Biochemist: The target is an ArsR family transcriptional regulator from Actinomycetes.

Target sequence: MRNHSEAVFDALGDPTRRRIVERLRGGPVPVGELAADLPVGRPAVSKHLKVLEGAGLVEHRSVGTRNLYALAPSGFTALQQWLVAHWDGALDAFATHVAAREEQGSGTSTDPPPGRGGRDA

Starting binder: MRSREIIEALRELKELLRELLTNPPGLSPEELKFLKRAVRRHFRRLFRAVEDEDEELREKLRNLSTRLLKRLDIFIEFAEIFSGGERERERRRR

Predicted structure:
């Protein structure tokens, strides 16, 4: 199972799901109206909405016999958390790699293995 | 010298991300564009710091910048969509 940080990226990687999010910008919309605006059938739209809802980007509520989908109030937070999860990890990994290189160079090549920077650099 | 410069630039990039998260209800579209320019500036500094290093380090930095900038672009595009709806509701409550 993918971690939560990947769910937002996967959800917004699909062009149809991005169009759904943009359409919901104007407020709550029933599935039938979303399907009418898209080149895919209603079952496919419903699957896309489930993916978006699982990522925390949309929500729905029942009004009479219809389900209205809207942008989730916490959707901005979901986007922020997704960005942080990837940003911190990637920067830390690179910083660790740079620090390891500096430590090897600062060791002044006391170990002769190939690939050490030391004095040969 | 260059390693110290690289680590400092990375620290500053993390501070920019922290700024993004501590500004509820989030940044305006103009602030997001300014943030993107600042992030790109820090990556230019990093690329200059590694220009004389081996290809492995340069490639790692290229991959890092591509990945993070792409994710930032997605964030900016959709943050405006989610923030616009929230601002409209706030105006109506007043």

Structural biologist: All structures and binding outcomes here are computed predictions, not measurements.

Biochemist: Is predicted binding diminished by L72A and I81M, in the binder's third helix?

Structural biologist: Yes, so the starting design remains the parent sequence. Binder Leu72 grazes the target's Leu83, whereas alanine meets its Trp87. Met81, like isoleucine, lies against target Val21, Glu22 and Arg25. Binder Val39 and Phe82 each lose a contact, but the cause is unclear.

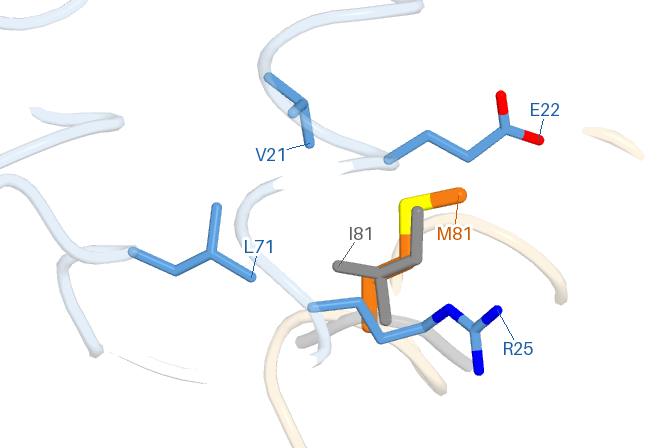
I81M beside target Val21, Glu22 and Arg25, with the old side chain gray, the new orange and target residues blue. In every panel, a dashed line is a polar contact in that particular model; the discussion ignores those that don't recur across predictions.

Biochemist: Will the target be bound less tightly after L17F, in the first helix, and L57A, in the third?

Structural biologist: Yes, less tightly in the prediction. Binder residue 17 keeps target Trp87 but trades Val84 for Leu83. Leu57 rests on the target's Phe94 and Arg101, while alanine only brushes Phe94 and His97, so lost packing may contribute.

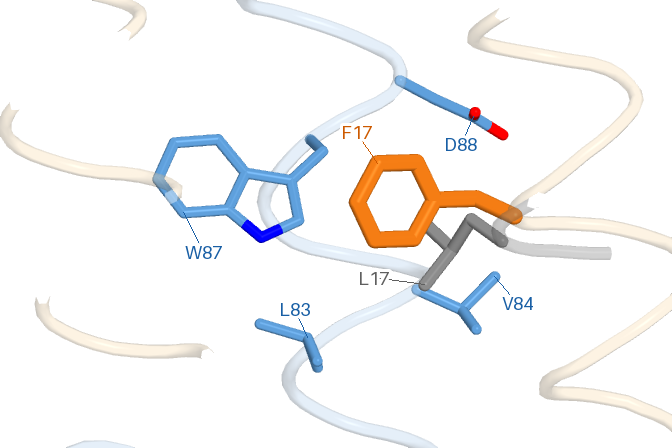
L17F with target Leu83, Val84 and Trp87.

Biochemist: Predict how L10I and L17I, both in the first helix, affect complex formation.

Structural biologist: It is predicted to be about the same, and the parent stays. Both isoleucines keep the leucines' target partners: Phe94 and Ala95 for residue 10, Val84 and Trp87 for residue 17. They add Leu91 and Leu83, respectively. These hydrophobic patches apparently accept either shape.

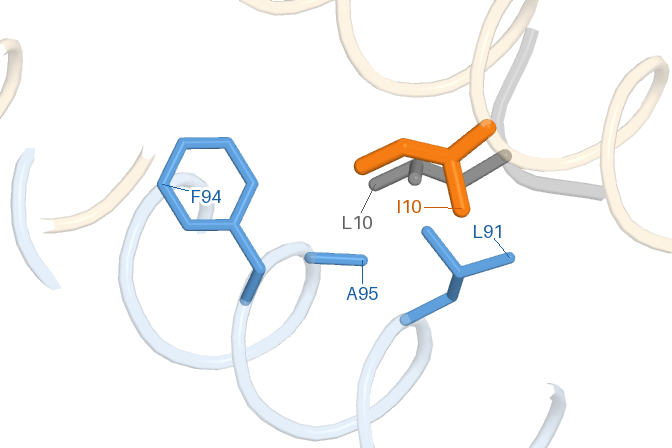
L10I with target Leu91, Phe94 and Ala95.

Biochemist: Does the variant with D54Y, in a loop, and R71L, in the third helix, hold on more tightly?

Structural biologist: Seemingly not; its predicted grip loosens greatly. Tyr54 touches target Arg101, but the salt bridges to it from binder Asp54 and Glu53 vanish. Residue 71 shifts from the target's Trp82 and His86 to Phe9, Leu83 and Trp87. Lost charge pairing may matter.

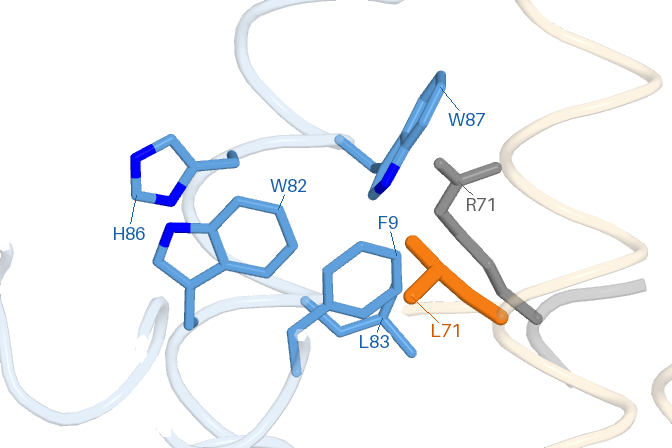
R71L among target Phe9, Trp82, Leu83, His86 and Trp87.

Biochemist: Is predicted binding diminished by R71Q and E77F, in the third helix?

Structural biologist: No, it is enhanced, and this becomes the parent sequence. Gln71 keeps target Trp82, gains Phe9 and hydrogen-bonds to His86. Binder Glu77 sits near the target's like-charged Glu22; phenylalanine removes that repulsion and covers Arg18, Val21 and Glu22. Either edit could be responsible.

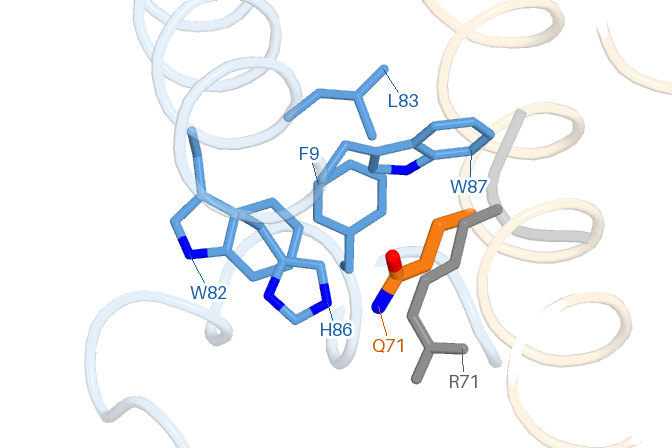
R71Q with target Phe9, Trp82 and His86.

Biochemist: Will binding be less tight after R18A, in the first helix, and Q71M?

Structural biologist: Yes, it is expected to weaken. Binder Arg18 gives up its salt bridge to target Asp88. Met71 adds the target's Leu83 but loses the hydrogen bond to His86. Extra hydrophobic contact apparently cannot replace these polar links.

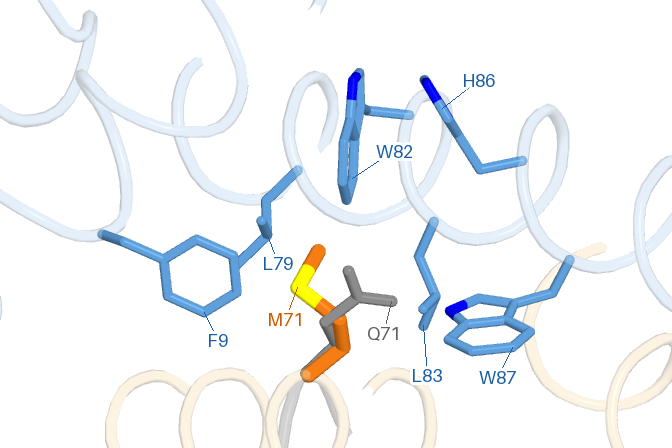
Q71M with target Phe9, Trp82, Leu83 and His86.

Biochemist: What do you predict for L13A, in the first helix, with F75D, in the third?

Structural biologist: Complex formation is predicted to be strongly disfavoured, and the binder cannot be placed reliably. In the parent, Leu13 touches target Leu91, and Phe75 nestles among target Phe76, Leu79, Gln80 and Leu83. A carboxylate probably suits that largely oily patch poorly.

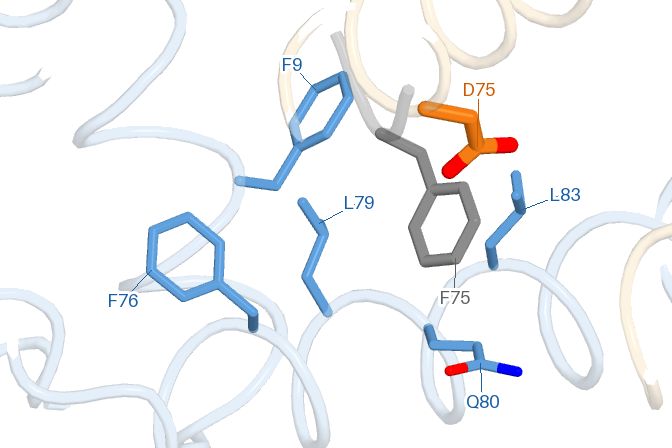
F75D with target Phe76, Leu79, Gln80 and Leu83.

Biochemist: Does the L57Q and I81E variant hold on more tightly?

Structural biologist: Seemingly not; its predicted grip stays similar, so the parent stands. Gln57 only skims target Phe94 and Arg101, where leucine packs. Glu81 keeps the target's Val21 and gains a salt bridge to Arg25, but sits near Glu22. Gains and losses may cancel.

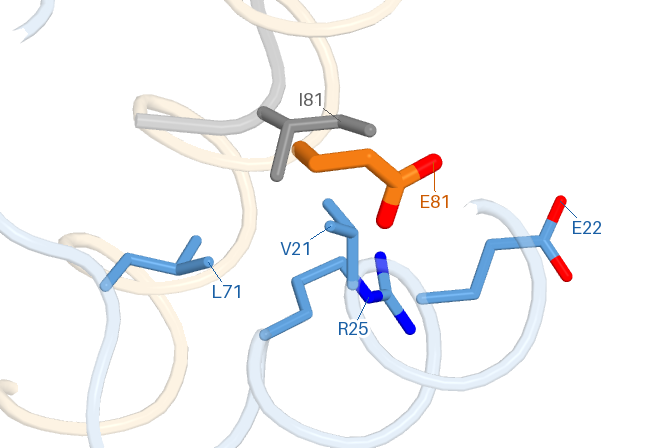
I81E with target Val21, Glu22 and Arg25.

Biochemist: Is predicted binding diminished by I74A and F78N, in the third helix?

Structural biologist: Yes, sharply. Alanine loses the hold Ile74 has on target Phe9 and Leu12. Asn78 keeps the target's Leu12, Phe76 and Leu79, but loses phenylalanine's reach to Val21, Leu57 and Gly75. This hydrophobic surface probably needs larger nonpolar partners.

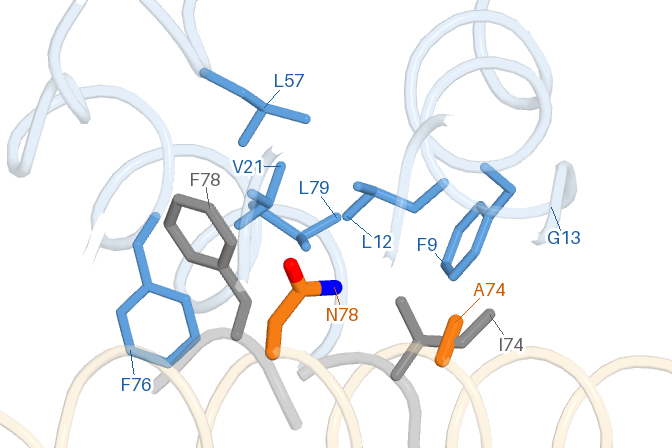
F78N and I74A with target Phe9, Leu12, Phe76 and Leu79.

Biochemist: Will binding be less tight after L13K and, in the third helix, E80F?

Structural biologist: Yes, far less tight in the prediction. Phe80 leans on target Arg25, which glutamate only grazes, but Lys13 loses leucine's contact with target Leu91. Both variants replacing Leu13 fare badly, suggesting it matters, though neither isolates it.

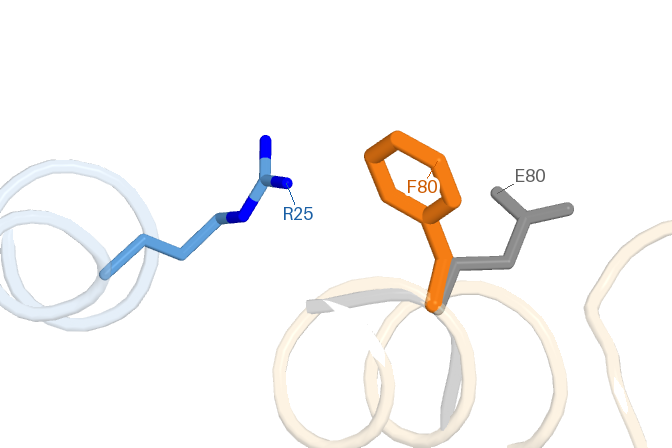
E80F beside target Arg25.

Biochemist: Predict the effect of L57W and F77Y.

Structural biologist: Complex formation is predicted to be disfavoured. Trp57 adds target His97 and Val98 to leucine's partners. Tyr77 hydrogen-bonds to target Glu22 but leaves Arg18 and Val21. That lost packing, or tryptophan's bulk, may outweigh the gains.

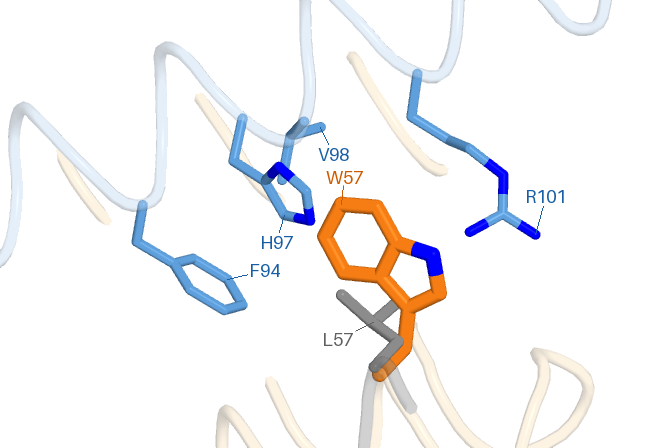
L57W with target Phe94, His97, Val98 and Arg101.

Biochemist: Does the variant with I81M and S83F, both in the third helix, hold on more tightly?

Structural biologist: Seemingly yes, by prediction, and it becomes the parent sequence. Met81 keeps isoleucine's partners. Binder Ser83 has no lasting contact, whereas phenylalanine meets target Phe76. That aromatic pairing is a plausible reason, although methionine may contribute.

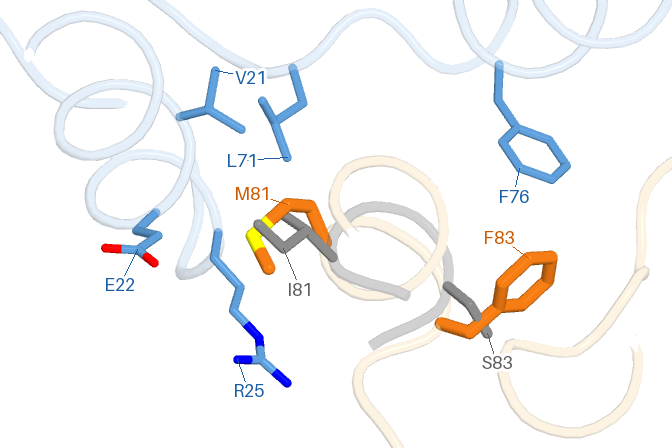
I81M and S83F with target Val21, Glu22, Arg25 and Phe76.

Biochemist: Is predicted binding diminished by L17D and, in the third helix, L64T?

Structural biologist: Yes, severely, and no dependable arrangement of the complex emerges. Both parent leucines rest on target Trp87, and Leu64 also on Phe94. Charged or small polar replacements probably cover those rings poorly.

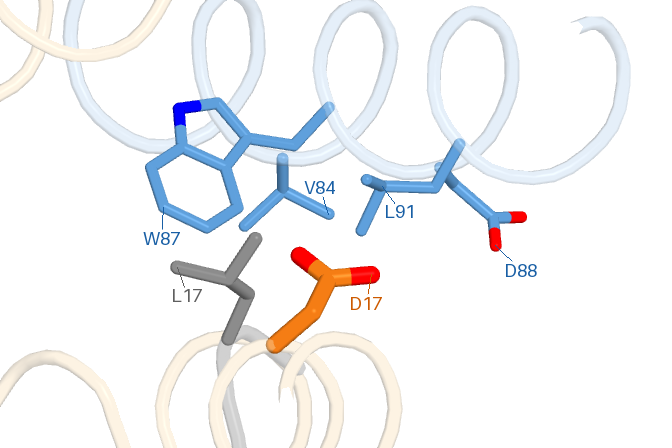
L17D with target Val84, Trp87 and Asp88.

Biochemist: Will binding be less tight after F82L and G85D, further along the third helix?

Structural biologist: No, it is predicted to be tighter, giving a new parent sequence. Leu82 keeps phenylalanine's contacts with target Leu71, Pro73 and Phe76, dropping Ala72. Binder Gly85 has no steady partner, while aspartate forms a salt bridge with target Arg25, which may explain the gain.

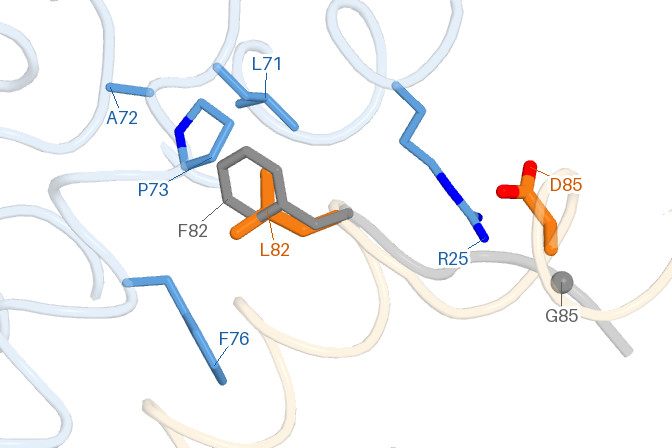
F82L and G85D with target Arg25, Leu71, Pro73 and Phe76.

Biochemist: What do you predict for M1S, at the binder's N-terminus, with I74L?

Structural biologist: Complex formation is predicted to be essentially unaffected, and the parent stays. Residue 1 just brushes target Glu102 either way. Leu74, similarly sized and nonpolar, keeps isoleucine's contacts with target Phe9 and Leu12.

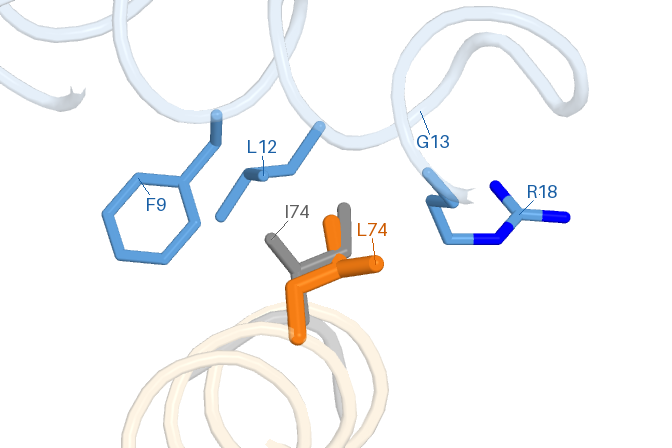
I74L with target Phe9 and Leu12.

Biochemist: Does the variant with K60R and M81I, both in the third helix, hold on more tightly?

Structural biologist: Seemingly not; its predicted grip loosens. Arg60, like lysine, lies on target Phe94 and His97, and Ile81 keeps methionine's partners. Binder Gln71 and Leu82 lose target Leu83 and Pro73, respectively, but the contacts offer no clear explanation.

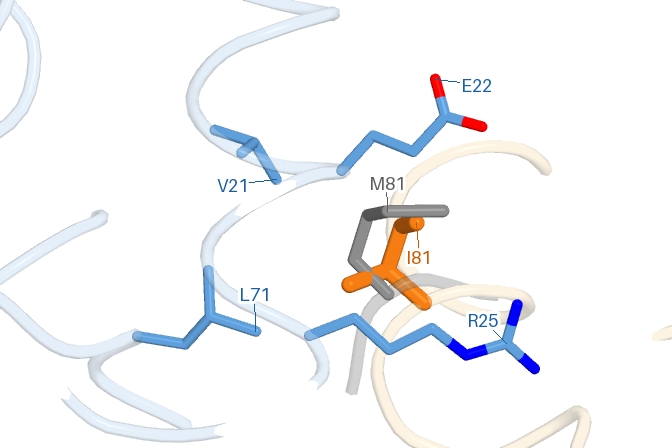
M81I with target Val21, Glu22 and Arg25.

Biochemist: Which design is best overall?

Structural biologist: The one carrying R71Q, E77F, I81M, F82L, S83F and G85D. It is predicted to bind far better than the start, with a confidently modelled interface.

Final binder: MRSREIIEALRELKELLRELLTNPPGLSPEELKFLKRAVRRHFRRLFRAVEDEDEELREKLRNLSTRLLKQLDIFIFFAEMLFGDERERERRRR

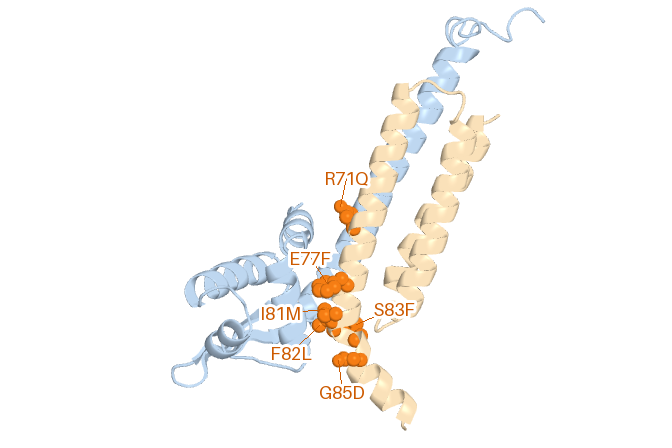
The final complex, with the target pale blue, the binder pale orange and side chains that differ from the start as orange spheres.

Biochemist: What does this target want from a binder?

Structural biologist: With edits always paired, individual preferences are inferences. The predictions favor aliphatic side chains at binder positions 10, 13, 17 and 64, against the target's Trp87, Leu91 and Phe94. They also favor isoleucine or leucine at 74, phenylalanines at 75, 77, 78 and 83, Met81 and Leu82, covering the surface around target Leu12, Val21 and Phe76.

Polar binder residues complete the fit: Gln71 hydrogen-bonding to target Trp87 in the final model, Arg18 pairing with target Asp88, Glu53 and Asp54 with target Arg101, and Asp85 with target Arg25. The predictions argue against shrinking the central hydrophobic residues, putting charge at 13, 17 or 75, or trading those polar links for extra packing.